# Nanobody substitutions against an Asp23/Gls24 family protein

The target is an Asp23/Gls24 family envelope stress response protein from Actinomycetota.

Target sequence: MERGHHVLAATEFGNVSVSEAAIAQIVRHSAAESYGVVALVGQGIWSRFRSGKKGVEVEWRDDGLAIELSVVVERGLKLAEVATAVRARVLYELERMTGLPIAALEVHIDKVRGR

Starting nanobody, numbered sequentially along the chain: EVQLVESGGGLVQPGGSLRLSCAASGFTFEDYAMSWVRQAPGKGLEWIGRIYLTGSTKYNPSLKSLVTISRDNSKNTLYLQMNSLRAEDTATYYCATGVGGVGGTGLAYWGQGTTVTVSS

Backbone model:
């Protein structure tokens, strides 16, 4: 049973829904395309037990999606600016591809990696 | 070599406050997110929280109102502020980092810990 299914549309043949996995995939792809992002990473001590959800957490709220992601950024960049740019790109792609309201989008920078 | 040394533990009365420190060396401190964890006697590890490079934080929801994590990159030092301490907060407190972690793990190195005892 998948948690976090959300019905996008009802049709005469059934409901169309989006999963947390689909949302996470959009977020990972969008973040990975952002300038300065070299990887996504899991969060906290428990990340080593959740191998399929690296770097992105999705929560359904009454007021929309709540998203947290953690990224590795290349050395030499202004980290606050990278975080802002990633947030803007992910927000844009999520709204464009799903149309769902976004209640929160938090971007964490976990570490810096050299080239 | 990576070293993490916690300090500031000791005996404190219920309702008291305490600030723990973690001195880091052997790696570029400002390039890594840092975490606090604790272990009460006879219990498993409990995650407290993590502070990221931009200063953003994430906390264990059950502890969020009681703790504050901060860092001072100029001193290579991580801090844990604890308030309104209770007997159940008695534990050994560790700082941890993911330096040298291959394969995406978040906590490769840990300090030896500092012990906090909350007792009247």
């Amino acid at each position: 049973m998948e948690r976090g299914h959300h019905v996008l549309a009802a049709t005469e043949f059934g409901n169309v829904s989006v999963s947390e996995a689909a949302i996470a995939q959009i977020v990972r792809h969008s973040a990975a395309e952002s300038y300065g992002v070299v990887a996504l990473v899991g969060q906290g001590i428990w990340s080593r037990f959740r191998s399929g959800k690296k770097g992105v957490e999705v929560e359904w709220r009454d007021d929309g999606l709540a998203i947290e992601l953690s990224v590795v950024v290349e050395r030499g960049l202004k980290l606050a600016e990278v975080a802002t740019a990633v947030r803007a790109r992910v927000l844009y792609e999520l709204e464009r591809m799903t149309g769902l309201p976004i209640a929160a989008l938090e971007v964490h920078i976990d570490k810096v990696r050299g080239r | 070599e990576v070293q993490l040394v916690e300090s500031g533990g000791g005996l404190v009365q219920p309702g008291g406050s305490l600030r723990l420190s973690c001195a880091a060396s052997g790696f570029t401190f400002e390039d890594y997110a840092m975490s606090w964890v604790r272990q009460a006697p006879g219990k498993g590890l409990e995650w407290i929280g993590r502070i990221y490079l931009t200063g953003s934080t994430k906390y264990n929801p059950s502890l969020k109102s009681l703790v504050t994590i901060s860092r001072d990159n100029s001193k290579n030092t991580l801090y844990l502020q604890m308030n309104s301490l209770r007997a159940e907060d008695t534990a050994t407190y560790y700082c941890a980092t993911g330096v040298g972690g291959v394969g995406g793990t978040g906590l490769a190195y840990w300090g030896q810990g500092t012990t906090v005892t909350v007792s009247s």

All structures and outcomes here are computed predictions, not laboratory measurements.

## Design 1: A33L+S56T+K58E

True or false: compared with the starting nanobody, A33L+S56T+K58E changes predicted binding very little?

Result: False; predicted binding deteriorates sharply, and the starting nanobody remains the incumbent, the design on which the next is built. Its CDR1 Ala33 rests against target Asp110, while in CDR2, Ser56 hydrogen-bonds to target His108 and Lys58 forms salt bridges with target Glu57 and Glu68. The variant cannot be placed reliably. A glutamate facing those acids is plausibly repelled, though its effect is not isolated.

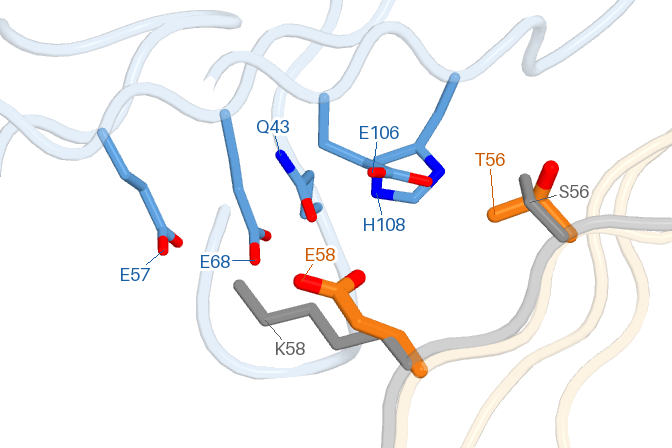
K58E and S56T, overlaid on the earlier pose near target Glu57, Glu68 and His108, with old side chains gray, new ones orange and target residues blue. Only one of the repeated predictions is pictured each time, with dashes for its possible hydrogen bonds; only those that persist from model to model count as bonds in the text.

## Design 2: A33R+R50N+Y52H

Does the A33R+R50N+Y52H variant show enhanced predicted affinity over the incumbent?

Result: No, predicted affinity is greatly diminished. In the incumbent's CDR2, Arg50 pairs with target Asp110, and Tyr52 lies along target His108, Ile109 and Asp110. No dependable complex emerges for the variant. Asparagine removes the positive charge, and an arginine at binder position 33 may be too bulky to stand in for it.

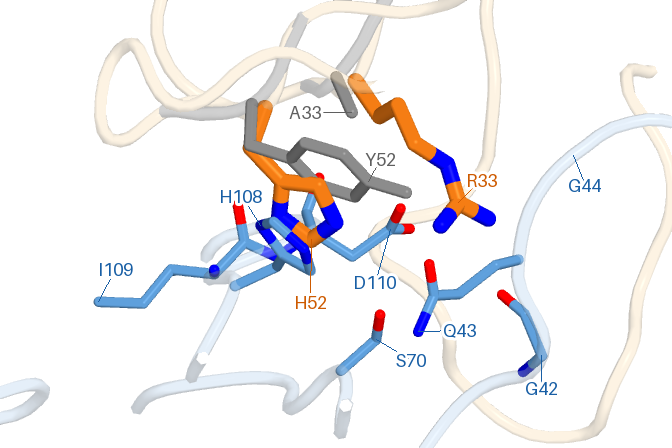
Y52H and A33R, overlaid on the earlier pose near target His108, Ile109 and Asp110.

## Design 3: V99S+G101T+L107H

Suppose V99S+G101T+L107H were introduced into CDR3. What would happen to binding?

Result: It is predicted to improve, and this design becomes the incumbent. The binder shifts on the target. Its Ser99 grazes target Gln43 and Gly44, where valine had no lasting partner, and its Thr101 reaches lightly toward target Ala39, Leu40, Val41 and Val72. Binder His107 gives up the leucine's contact with target Ile45. The loop may fit better overall, but such faint contacts do not clearly explain the gain.

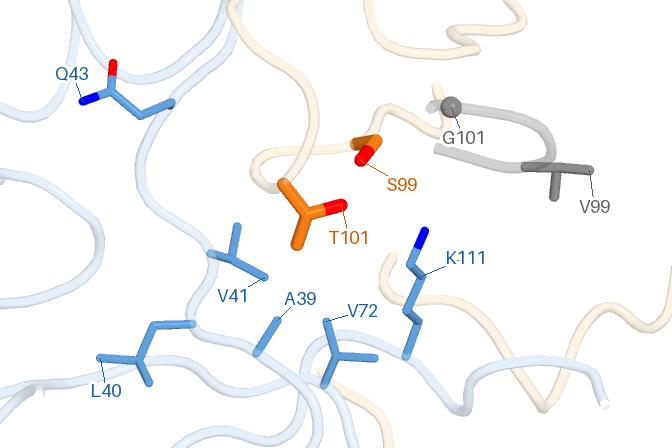
G101T and V99S near target Ala39, Leu40, Val41 and Gln43, with the old binder overlaid on the new pose.

## Design 4: Y52T+G98R+V102I

What consequence does Y52T+G98R+V102I have for binding?

Result: Predicted binding becomes much weaker, so the incumbent stays. Its Tyr52 covers target His108 and Ile109; in CDR3, Gly98 skims target Trp46 and Val102 has no regular partner. The variant's placement is uncertain. Threonine probably cannot cover what the ring does, and arginine may not fit where glycine sits.

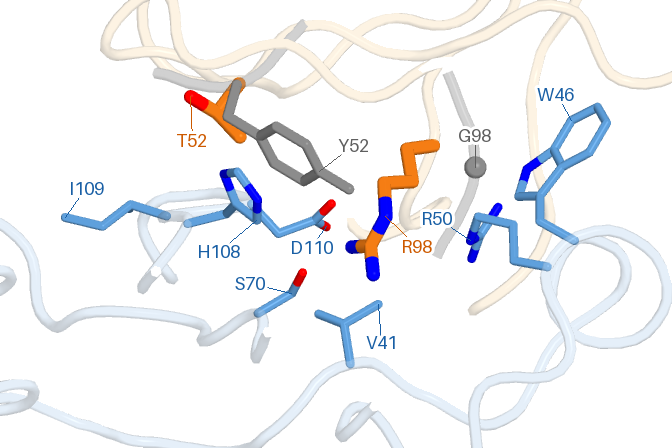
G98R and Y52T, overlaid on the earlier pose near target Trp46, His108 and Ile109.

## Design 5: Y32H+Y52T+S99D

Y32H+Y52T+S99D: good idea or bad idea for binding?

Result: Predicted binding drops steeply, and the substitutions are discarded. The incumbent's CDR1 Tyr32 leans on target Lys111, its Tyr52 on target His108 and Ile109, and its Ser99 only brushes the surface. The variant has no trustworthy pose. Y52T recurs from design 4, which casts suspicion on the lost ring without proving it responsible.

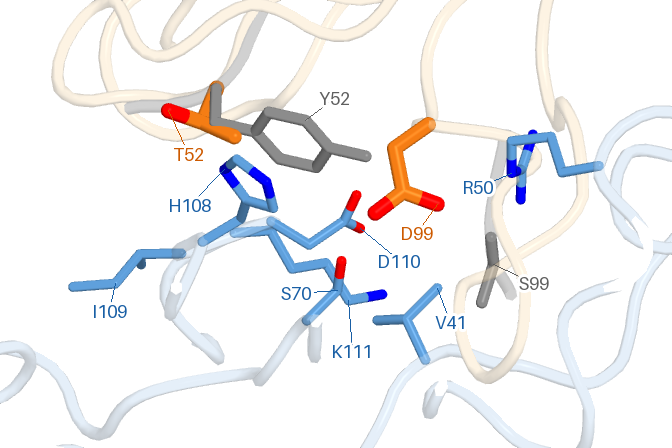
Y52T and S99D, overlaid on the earlier pose near target His108, Ile109, Asp110 and Lys111.

## Design 6: D31F

True or false: compared with the incumbent, D31F changes predicted binding very little?

Result: True, and the incumbent is kept. In CDR1, Asp31 forms a salt bridge with target Arg75 and a backbone hydrogen bond with target Val112. Phenylalanine keeps the backbone bond and lies against both residues. The ring's packing appears to make up for the lost charge pair.

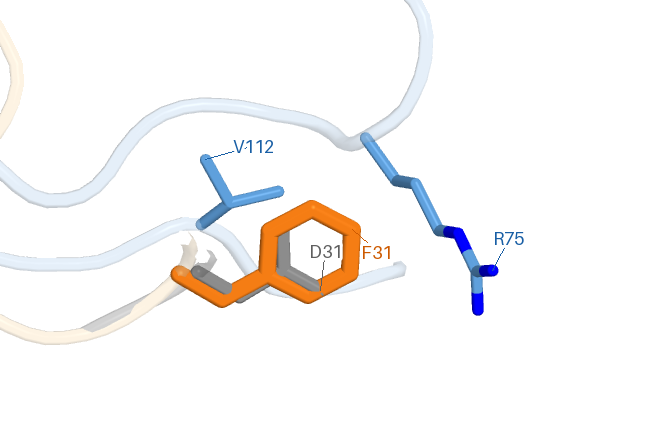
D31F beside target Arg75 and Val112.

## Design 7: A33N+L53R+G98Y

Does A33N+L53R+G98Y enhance predicted affinity over the incumbent?

Result: No, predicted affinity is far lower. The incumbent's CDR2 Leu53 nestles among target Leu79, Ile109, Asp110 and Lys111, and bonds to the backbone of that isoleucine. The variant yields no convincing complex. Arginine would put a charge into a partly hydrophobic site, while larger residues at binder positions 33 and 98 could crowd target Asp110 and Trp46.

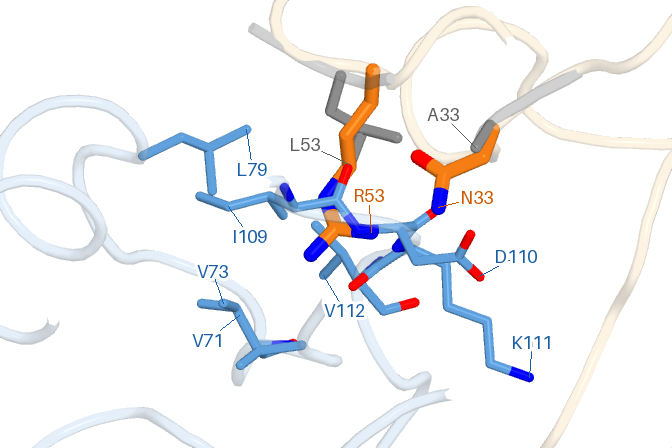
L53R and A33N, overlaid on the earlier pose near target Leu79, Ile109 and Asp110.

## Design 8: D31I+T54Y+S56Y

Suppose the binder carried D31I+T54Y+S56Y. How would its binding respond?

Result: It is expected to weaken greatly, leaving the incumbent in place. Binder Thr54 sits against target Leu79 and Ile109, and binder Ser56 bonds to target His108. With no reliable structure for the variant, crowding by the tyrosines is only a guess. Isoleucine also removes the salt bridge to target Arg75, although design 6 tolerates that loss.

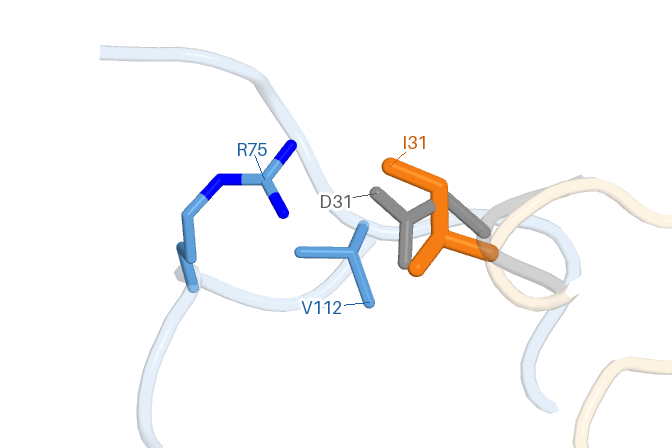
D31I, overlaid on the earlier pose near target Arg75 and Val112.

## Design 9: S56H

What does S56H do to binding?

Result: Predicted binding becomes weaker, and serine is retained. Binder His56 still touches target His108, but the hydrogen bond made by serine disappears. This lone substitution suggests that a small hydrogen-bonding partner suits the site better than a ring does.

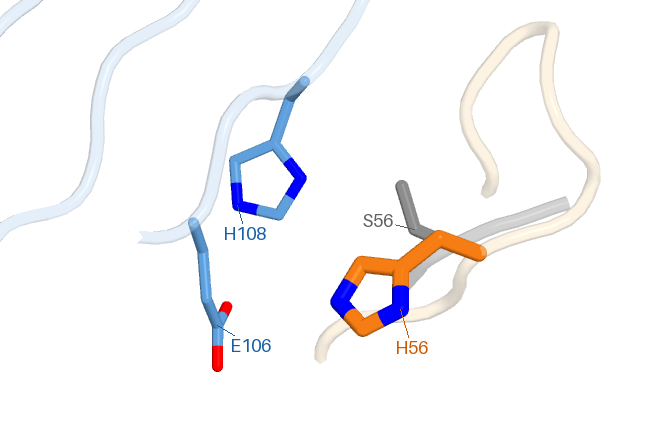
S56H beside target Glu106 and His108.

## Design 10: R50Y+V102T+G104A

Is R50Y+V102T+G104A a good or a bad move for binding?

Result: A bad move by prediction; binding falls far below the incumbent's. Binder Val102 and Gly104 have no persistent target contacts to lose, whereas binder Arg50 forms a salt bridge with target Asp110. The variant cannot be positioned with confidence. As in design 2, the missing charge is a likely but unproven cause.

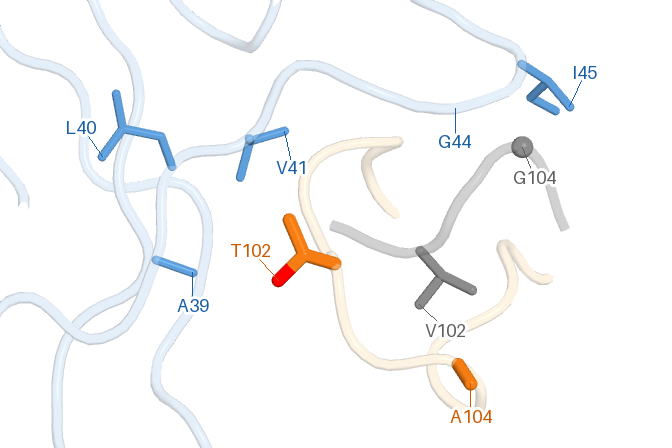
V102T and G104A, overlaid on the earlier pose near target Leu40, Val41 and Ile45.

## Design 11: D31F+S56T+G104D

True or false: D31F+S56T+G104D leaves predicted binding close to the incumbent's?

Result: False; predicted binding improves, making this the new incumbent. Binder Phe31 again trades a salt bridge for packing against target Arg75, and binder Thr56 preserves the hydrogen bond to target His108. In CDR3, Asp104 comes just within reach of target Lys111, perhaps adding some charge attraction. D31F alone is neutral, so the gain presumably involves the other substitutions or the combination.

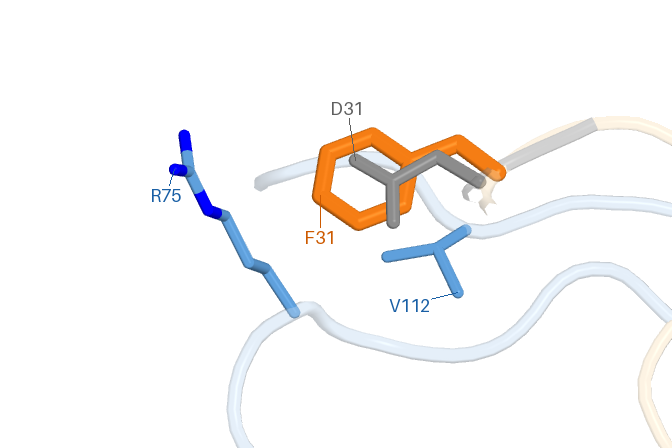
D31F with target Arg75 and Val112.

## Design 12: Y32M+L53M+T105V

Does the Y32M+L53M+T105V variant have higher predicted affinity than the incumbent?

Result: No, predicted affinity is much diminished. The methionines replace binder Tyr32, which rests on target Lys111, and binder Leu53, which fits against target Leu79 and Ile109 through Val112. CDR3 Thr105 has no stable contact. No credible pose is found, possibly because flexible methionines reproduce neither the ring nor the branched shape.

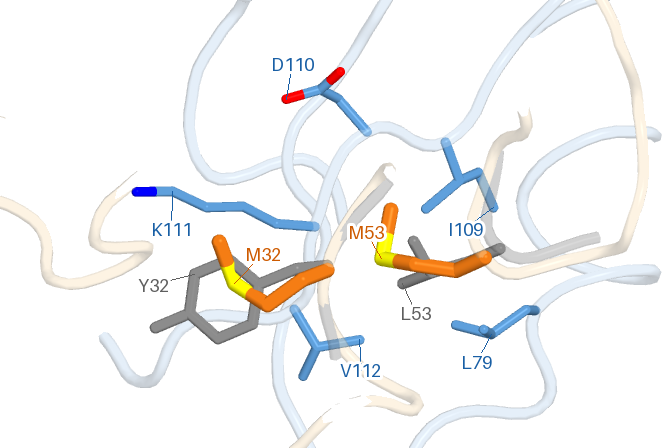
L53M and Y32M, overlaid on the earlier pose near target Leu79, Ile109 and Lys111.

## Design 13: K58N

Suppose K58N were introduced. What would happen to binding?

Result: It is predicted to weaken, so lysine stays. The salt bridges from binder Lys58 to target Glu57 and Glu68 give way to a hydrogen bond with Glu68. New contacts, from binder Trp47 to target Ser51 and from binder Ser99 to target Ile45, do not compensate. This acidic patch seems to prefer a positive partner.

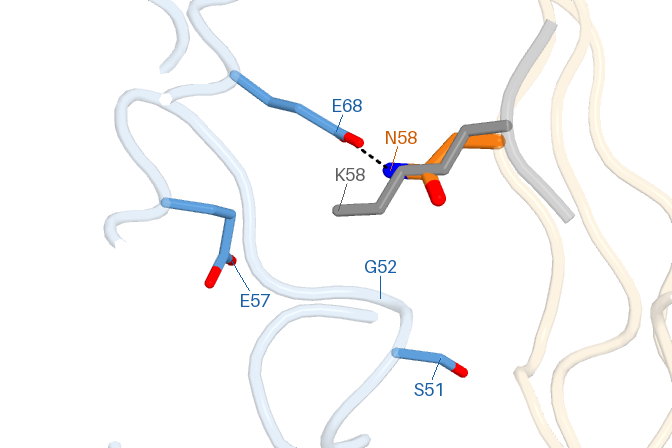
K58N near target Ser51, Glu57 and Glu68.

## Design 14: F31D+K58L+T101S

What consequence does F31D+K58L+T101S have for binding?

Result: Modelled binding becomes far weaker than the incumbent's. Binder Asp31 regains the salt bridge with target Arg75, but the contacts with target Val112 are lost. Binder Leu58 touches the target's Arg50 and Glu68 but cannot form salt bridges, and binder Ser101 loses the threonine's light contacts. Design 13 suggests that losing the lysine explains part of the decline.

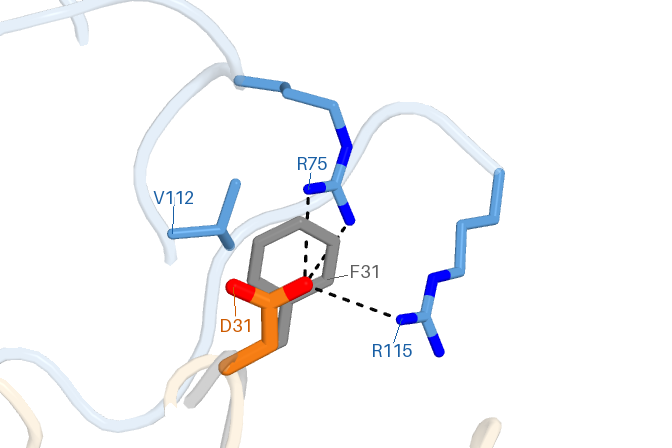
F31D near target Arg75, Val112 and Arg115.

## Design 15: L53M+T57H+S99L

L53M+T57H+S99L: helpful or harmful for binding?

Result: Harmful; computed binding drops heavily, and the incumbent stands. Its CDR2 Thr57 only grazes target Glu106 and His108, as its Ser99 does target Trp46 and Lys111, whereas its Leu53 is closely packed. The variant has no dependable placement. L53M, shared with design 12, is a plausible cause but is not tested alone.

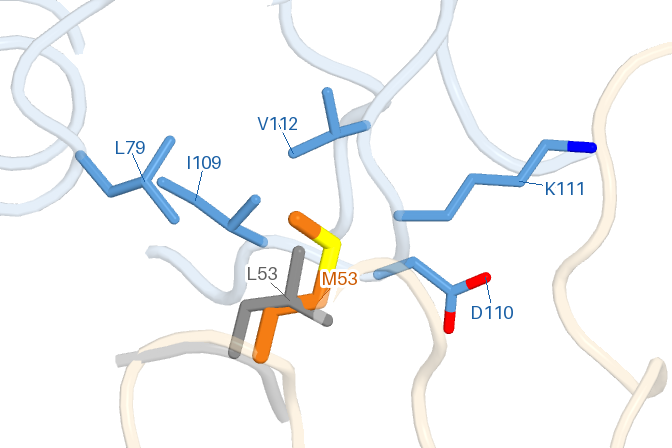
L53M, overlaid on the earlier pose near target Leu79, Ile109 and Val112.

## Design 16: F31L+A33I+A96L

True or false: F31L+A33I+A96L makes little difference to predicted binding?

Result: False; predicted binding deteriorates severely. In the incumbent, Phe31 lies on target Arg75 and Val112, Ala33 bonds backbone to backbone with target Asp110, and CDR3 Ala96 meets target Trp46. The variant's pose is unreliable, but enlarging the alanines could push these close surfaces apart.

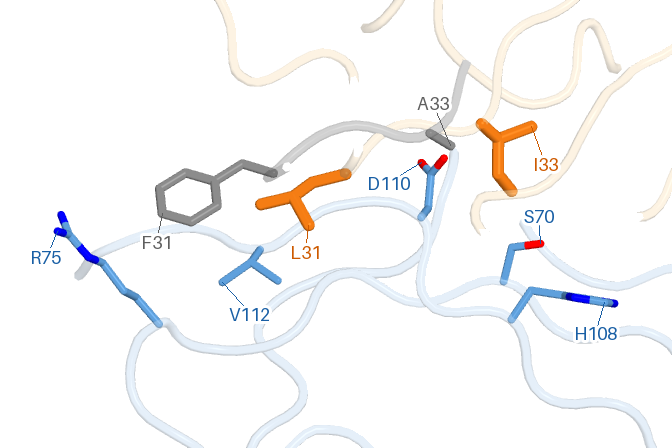
F31L and A33I near target Arg75, Asp110 and Val112.

## Design 17: T105P

Does the T105P variant show enhanced predicted affinity over the incumbent?

Result: Yes, predicted affinity is enhanced, and this design takes over as incumbent. Binder Pro105 lightly touches target Gly44 and Ile45, where threonine had no lasting contact. Elsewhere in CDR3, Ser99 gains hydrogen bonds to target Asp110 and Lys111, and Thr101 settles against target Ala39. Proline restricts the backbone, so it may hold the loop in a shape that helps its neighbours engage.

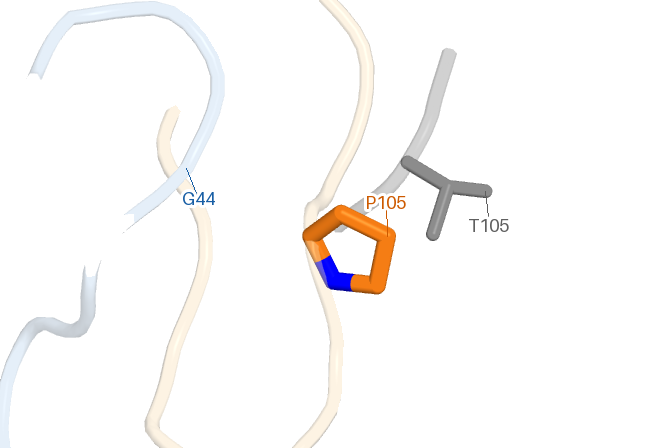
T105P beside target Gly44.

## Design 18: S99Q+V102F+G106M

Suppose S99Q+V102F+G106M were introduced into CDR3. How would binding fare?

Result: It is predicted to weaken markedly, and the incumbent is kept. Binder Gln99 touches target Lys111 but lacks serine's hydrogen bonds. Binder Phe102 loses the backbone bond to target Leu40, and binder Met106 the slight contact with target Ile45. The pose shifts, also separating binder Leu45 from target Phe49, and binder Ala96 and Gly98 from target Trp46. Together, the larger side chains probably unseat the loop.

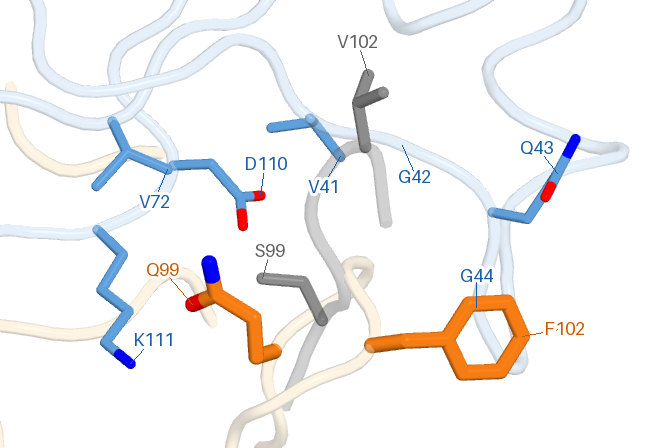
S99Q and V102F near target Val41, Gly42, Asp110 and Lys111.

## Which design comes out ahead?

Design 17 is the overall best, with predicted binding far better than the starting nanobody's. It carries D31F+S56T+V99S+G101T+G104D+T105P+L107H, and its interface is modelled with confidence.

Final sequence: EVQLVESGGGLVQPGGSLRLSCAASGFTFEFYAMSWVRQAPGKGLEWIGRIYLTGTTKYNPSLKSLVTISRDNSKNTLYLQMNSLRAEDTATYYCATGSGTVGDPGHAYWGQGTTVTVSS

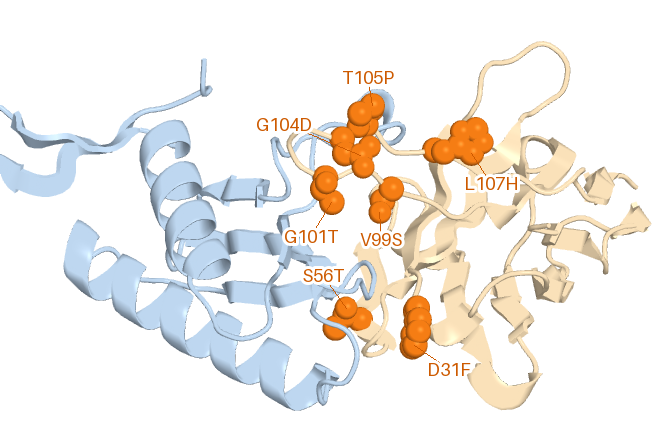
The whole final complex, with the target pale blue, the binder pale orange and side chains that differ from the start as orange spheres.

## What does this target want from a binder?

The predictions favor a close fit along the target stretch from His108 to Val112. Binder positions 31, 33 and 53 supply backbone hydrogen bonds, supported by packing from binder Tyr32, Tyr52, Leu53 and Thr54. Position 31 accepts aspartate or phenylalanine, while position 56 prefers a small hydroxyl side chain facing target His108. They also favor positive charges opposite the acids: binder Arg50 at target Asp110, and binder Lys58 at target Glu57 and Glu68.

In CDR3, they favor compact residues, including Ser99, Thr101 and Pro105, in a loop that bonds to the backbone of target Leu40 and Gly42. Binder Ala96 and the framework's Val37, Leu45, Trp47 and Trp110 provide a hydrophobic surface for target Trp46 and Phe49.

Single substitutions argue against histidine at binder position 56 and against removing the charge at 58. On the less direct evidence of combined substitutions, the predictions also discourage enlarging the binder's Ala33, replacing its Arg50, Tyr52 or Leu53, and filling CDR3 with bulky side chains.